Designing a minibinder against a Nocardia inositol-phosphate phosphatase

The surface covered on this Nocardia inositol-phosphate phosphatase consisted of an exposed strand edge, the helices flanking it and several polar loops. A 66-residue minibinder paired its first strand with that edge and laid its second helix against the target's C-terminal helix. All structures and outcomes here came from model predictions, and none was measured experimentally.

Target sequence: MFGSAAFDLVCVADGRTDGCVILSNNPWDIAAGTVIVRESGGVVLDSDGSTHDIGSRHTIAGNGLTAKELVALVGLAQRESTQ

Starting binder: MRKILIILQDKNGKQISLPIGKPDKENLKRLKEALRIVKQDPNFPKENIKIAEFIIKKAEKKLEAQ

Predicted starting complex, target first:
């Protein structure tokens, strides 16, 4: 139960954390949390800024501004780690 | 200061949480140790480890500039 992606997304939805970057998209961990974040008025994006879906690589959640900032940060990290 | 979590997952759903909301020396020490452990585990995708490592290094540089 502890340390699950579902719990981390619930923490975003209820305001315990301002945002999270989950460097995965495992549907068994993420689908319910995505619904909960969106029902709370938050957004869930892929690391390229697209709307999160089953084909996404990563899961970025937060309010709209925070999520976009995290997308920009991950995008920078991806560019810097490519040769 | 915003509370941000970076989460790395392996193929089996095992995860490591990396809280980076407030960079300080003690938190950075814990984050670097977590990275060391994750780097030794072949089930964590290396490209994602590099992303987490970059973000932690950026937080470290911000602390050093203060």
């Amino acid at each position: 139960m502890f340390g699950s992606a579902a719990f981390d997304l619930v923490c975003v939805a209820d305001g315990r954390t301002d945002g999270c970057v989950i460097l995965s998209n495992n549907p068994w961990d993420i689908a319910a949390g995505t619904v909960i974040v969106r029902e709370s008025g938050g957004v869930v994006l892929d690391s390229d800024g697209s709307t999160h879906d089953i084909g996404s690589r990563h899961t970025i959640a937060g309010n709209g501004l925070t999520a976009k900032e995290l997308v920009a940060l991950v995008g920078l990290a991806q560019r810097e780690s490519t040769q | 200061m915003r509370k941000i979590l970076i989460i790395l997952q392996d193929k089996n759903g095992k995860q490591i949480s990396l809280p980076i909301g407030k960079p300080d020396k003690e938190n950075l020490k814990r984050l670097k140790e977590a990275l060391r452990i994750v780097k030794q585990d072949p089930n964590f995708p290396k490209e994602n480890i590099k992303i987490a490592e970059f973000i932690i290094k950026k937080a470290e540089k911000k602390l050093e500039a203060q």

Each mutant was compared with the parent sequence, meaning the best design up to that point, and its replacements were carried forward only if it improved on that parent.

The first mutant combined I6V, A52G and I55H. Binder I6 had rested on target V21, A52 had grazed target L23, and I55 had leaned on target L73. It underperformed badly in silico. The binder could no longer be placed reliably, so there were no new contacts to interpret. Lost hydrophobic bulk and a helix loosened by glycine may both have contributed.

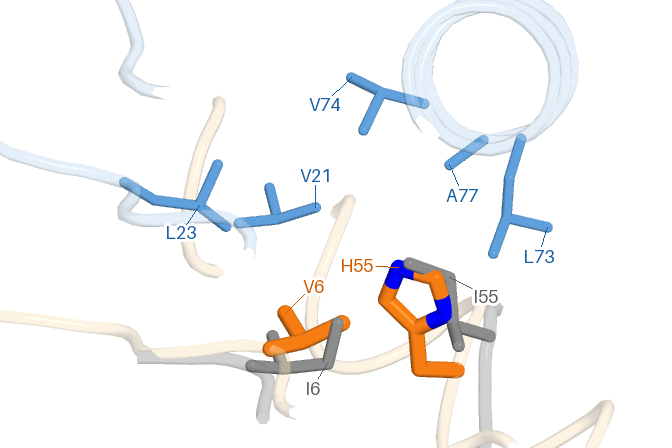
I6V and I55H near target V21, L23 and L73, with old side chains gray, new ones orange and target residues blue. Only one of the repeated predictions is pictured each time, with dashes for its possible hydrogen bonds; the discussion ignores those that don't recur across predictions.

K3N changed a first-strand residue whose backbone hydrogen-bonded to target D18. The replacement was computed to be neutral. Asparagine kept those bonds and added one to the backbone of target R16, suggesting that the main chain did most of the work here.

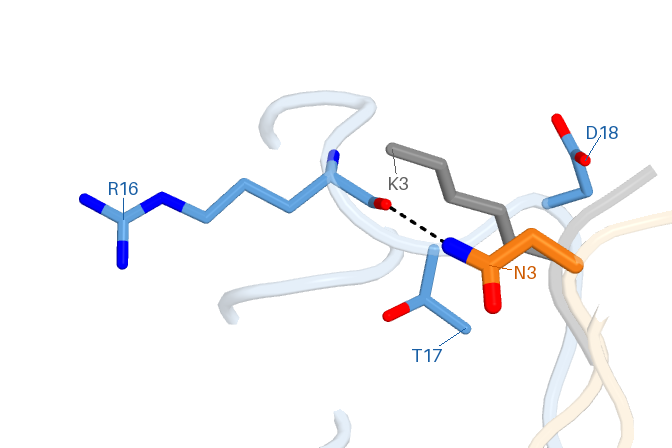
K3N beside target R16, T17 and D18.

I7V, Q9E and S17R came together. Binder I7 had touched target D8 and I22, Q9 had hydrogen-bonded to target S24, N26 and D29, and S17 had scarcely reached target D8. This mutant was a better predicted binder and became the parent sequence. V7 kept the strand pairing and the contact with target I22, E9 still bonded to target S24, and R17 formed a salt bridge with target D8. Giving that aspartate a positive partner in place of a hydrophobic neighbor plausibly helped, although no replacement was tested alone.

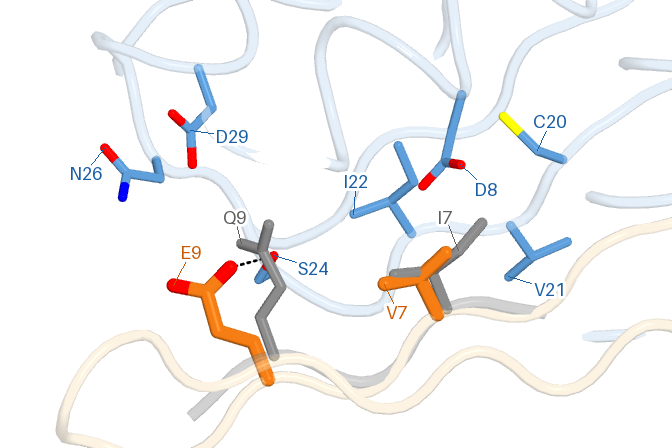
I7V and Q9E near target D8, I22, S24, N26 and D29.

The next mutant paired K3R, at the backbone link to target D18, with I55R, at the contact with target L73. It underperformed in silico. R3 gained a salt bridge to target D18 and further backbone bonds, while binder I4 lost its contact with that aspartate. R55 still lay against target L73, where a charged side chain may have cost more than the new bonds returned.

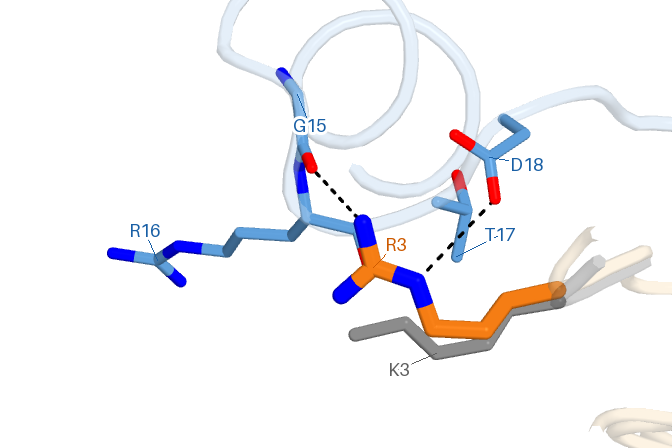
K3R alongside target G15, R16, T17 and D18.

V7E replaced the valine sitting against target I22 and was computed to be unfavorable. The glutamate preserved the strand pairing and hydrogen-bonded to target S4, but it left target I22 and came close to target D8. Charge repulsion and lost hydrophobic packing were the likely costs.

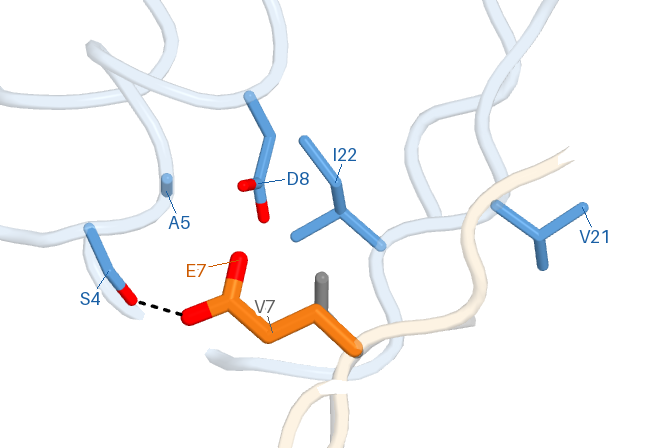
V7E among target S4, D8 and I22.

In the binder's second helix, K50R altered a lysine that lay against target S81. Predicted binding was about the same. Arginine made the same contact, as might be expected for an exchange of long, positive side chains at the interface margin.

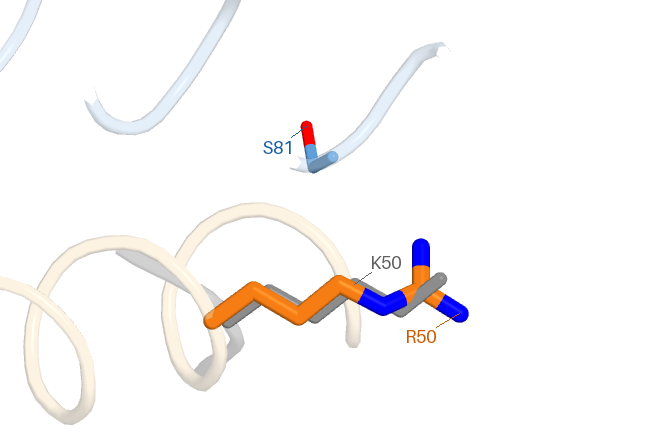
K50R next to target S81.

L5I was combined with I51L. Binder L5 had contacted target D8 and C20, while I51 had nestled among target L23, V74, A77 and Q78. The result was a poorer predicted binder. I5 touched target T17 instead, L51 lost target V74, and the links from binder E47 to target R57 and binder N48 to target H58 disappeared. Different branching may have shifted the helix, though either replacement could have been responsible.

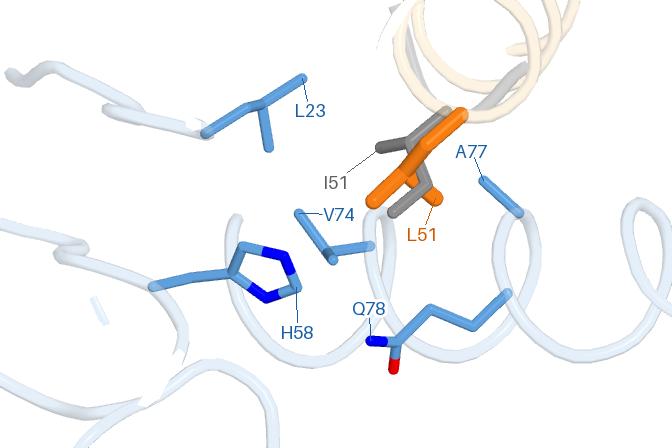
I51L surrounded by target L23, H58, V74, A77 and Q78.

V7I and K50P changed the residues touching target I22 and S81, respectively. Together they were computed to be unfavorable. I7 regained its contact with target D8, and P50 still met target S81, so the contacts offered little explanation. Proline may have strained the helix, or the larger I7 may have crowded the aspartate.

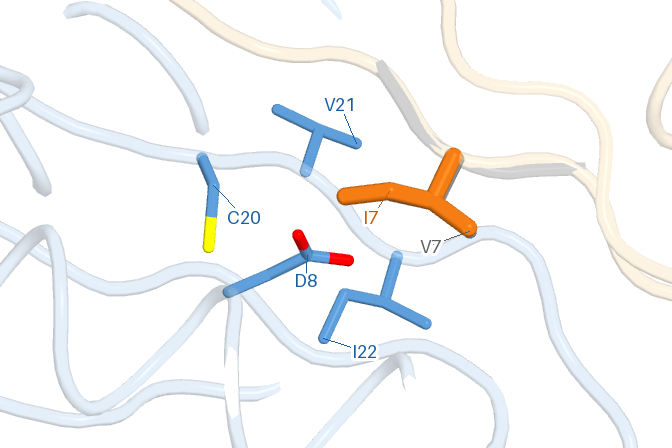
V7I near target D8, V21 and I22.

Another mutant carried R2V, V7M and Q15L. Binder R2 had formed a salt bridge with target E69, V7 had touched target I22, and Q15 had hydrogen-bonded to target S4. The combination underperformed in silico. V2 now met target T17, M7 reached target A5 as well as I22, and L15 rested on target S4. Lost polar interactions probably mattered, since the bond to target S4 and the salt bridges to target E69 and R57 were gone.

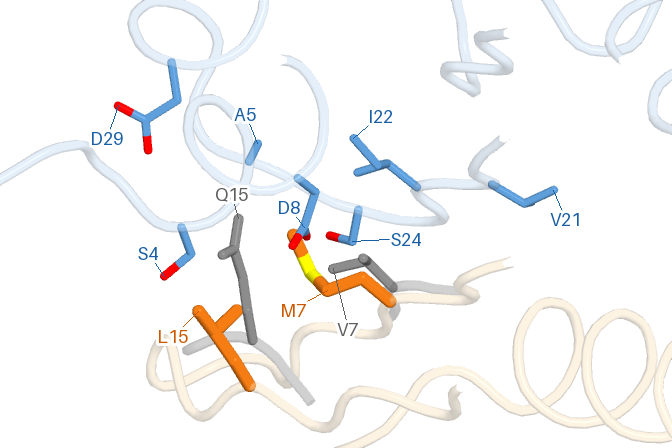
V7M and Q15L near target S4, A5, D8 and I22.

I6L changed a residue that, in this parent, only brushed target V21 and L23. The mutant outperformed the parent sequence in silico and took its place. Leucine settled against both target residues, and binder E9 gained a hydrogen bond to target N26. Moving the branch point farther from the backbone apparently let the same volume fit this hydrophobic patch better.

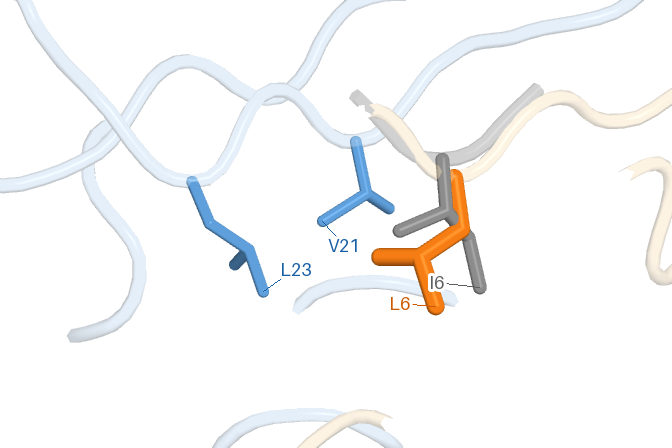
I6L facing target V21 and L23.

I55N and K58E replaced helix residues that both leaned on target L73. This was a far poorer predicted binder. N55 made only glancing contact with target L73 and A77, and E58 had no consistent partner. The pair probably removed the nonpolar cover that isoleucine and the lysine's carbon chain had given the target leucine.

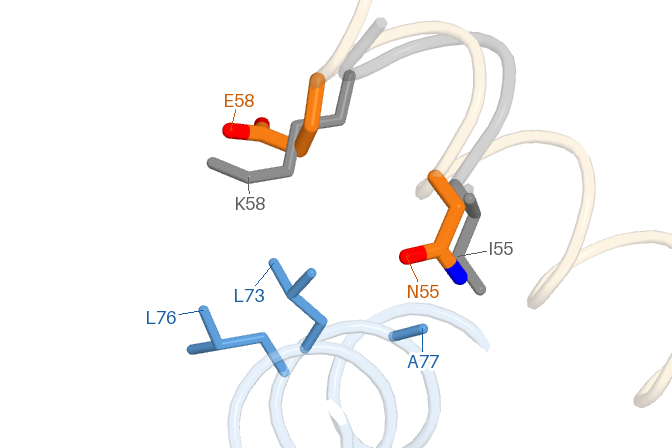
I55N and K58E opposite target L73, L76 and A77.

L6F, N48D and I55L were tried together. Binder L6 had contacted target V21 and L23, N48 had hydrogen-bonded to target H58 and the backbone of target L23, and I55 had touched target L73. The set was computed to be strongly unfavorable. F6 lost target L23, and D48 lost the backbone bond, consistent with aspartate lacking asparagine's donor group. L55 still touched target L73. Poorer shape fit and the missing bond were plausible causes but could not be separated.

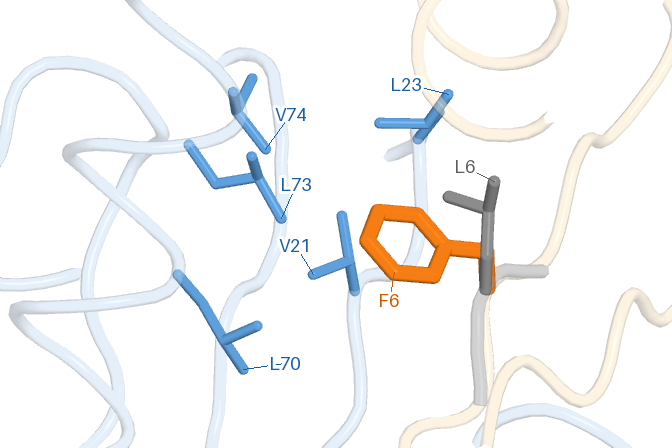
L6F among target V21, L23, L70, L73 and V74.

I55Y alone changed the isoleucine against target L73. It underperformed by a wide margin in silico. Tyrosine retained that contact, but binder E9 lost its bond to target N26 and binder E47 its salt bridge to target R57. The large ring may have fitted poorly between the helices and disturbed the binder's seating.

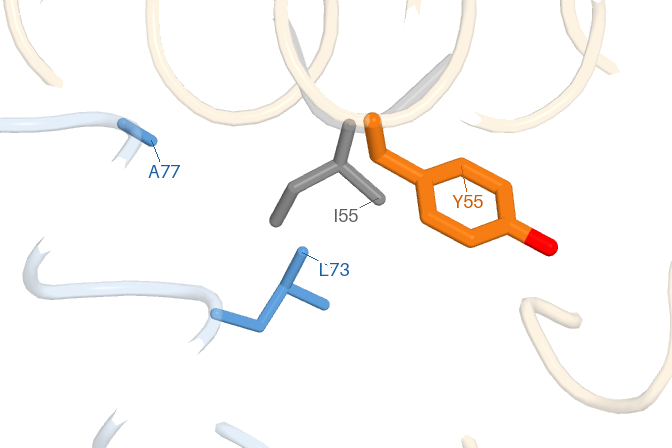
I55Y beside target L73 and A77.

I51S replaced the isoleucine lodged among target L23, A77 and Q78. A poorer predicted binder resulted. Serine hardly reached the target helix, and binder L8 also lost contact with target L23. A small polar side chain probably left this largely hydrophobic hollow underfilled.

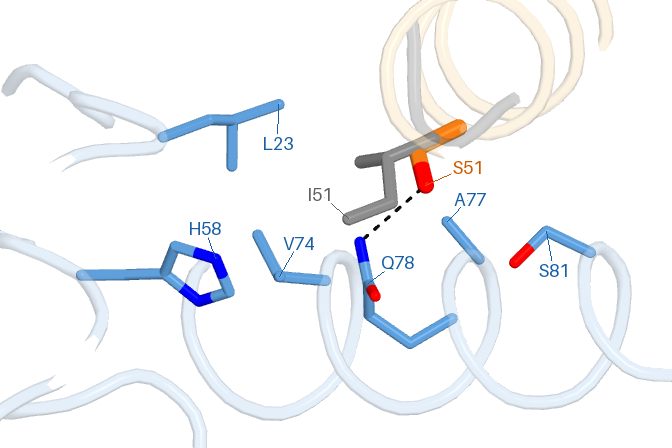
I51S near target L23, A77, Q78 and S81.

I4L, E9K and Q15M followed. Binder I4 had sat against target D18, G19 and L70, E9 had bonded to target S24 and N26, and Q15 to target S4. The mutant was computed to be unfavorable. L4 added contact with target T66, K9 formed a salt bridge with target D29, and M15 touched target G3 and A5. These gains apparently did not make up for the lost hydrogen bonds, though the individual effects were unresolved.

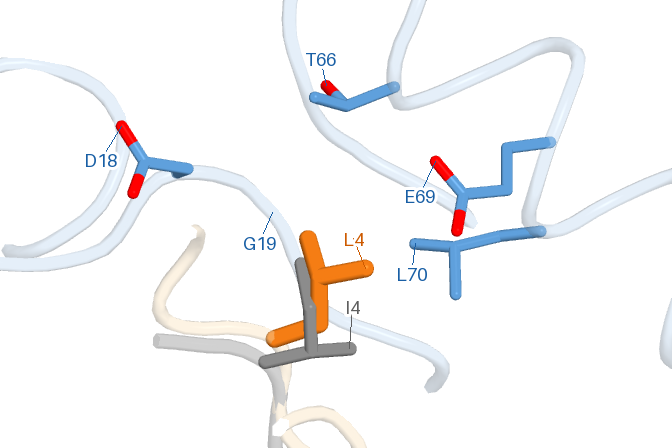
I4L near target D18, G19, T66 and L70.

K50R was tried again on the current parent, where the lysine still touched target S81. The mutant performed about the same in silico. Arginine kept that contact and again seemed to offer nothing beyond lysine.

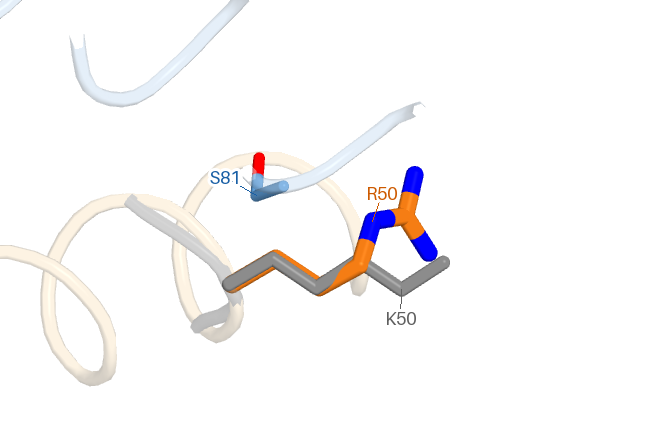
K50R alongside target S81.

K3N was paired with N48Y. Binder K3 had touched target T17 and made backbone bonds to target D18 and G19, while N48 had bonded to target L23 and H58. This mutant outperformed the parent sequence in silico, and both replacements were kept. N3 bonded to the backbone of target R16. Y48 lay across target L23 and S24 and hydrogen-bonded to target N25, while binder E47 picked up target H58. Because K3N alone had been neutral, albeit in an earlier parent, the tyrosine's broad ring and polar tip were the likelier source of the gain.

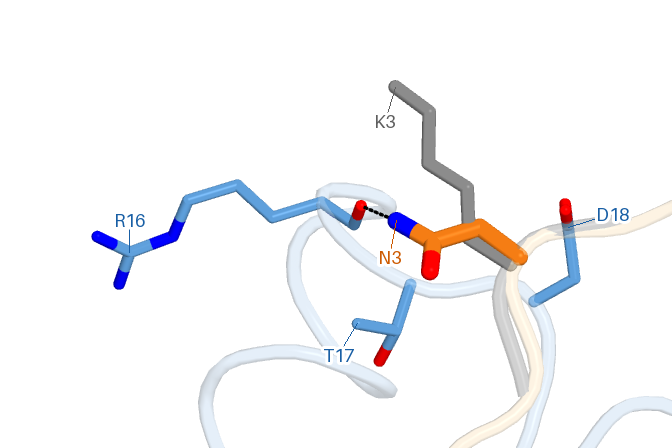
K3N against target R16, T17 and D18.

The best design overall carried K3N, I6L, I7V, Q9E, S17R and N48Y, and was a far better predicted binder than the start, with a confidently modelled interface.

Final binder: MRNILLVLEDKNGKQIRLPIGKPDKENLKRLKEALRIVKQDPNFPKEYIKIAEFIIKKAEKKLEAQ

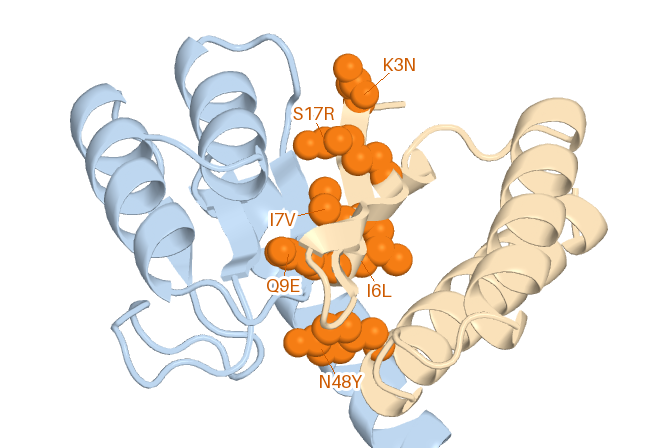
The final complex, with the target pale blue, the binder pale orange and side chains that differ from the start as orange spheres.

The predictions favored a binder whose residues 3 to 9 paired with the backbone of target D18 to L23, supported by closely fitting hydrophobic side chains. That meant leucine at binder position 6 against target V21 and L23, valine at 7 against target I22, and isoleucines at 51 and 55 against the target helix, with binder I4, L5, L8, F54 and K58 completing the cover. Around this core, the favored design placed R2, R17 and E47 opposite target E69, D8 and R57, hydrogen-bonding side chains at 9 and 15, and tyrosine at 48. Binder position 3 accepted lysine or asparagine, and 50 lysine or arginine.

The clearest things to avoid in the binder were an acid at 7 near target D8, a small polar residue at 51 and a bulky aromatic at 55. Every mutant that changed I55 was a poorer predicted binder, although only tyrosine was tested alone. Added salt bridges did not rescue mutants that also gave up well-fitted side chains or existing hydrogen bonds.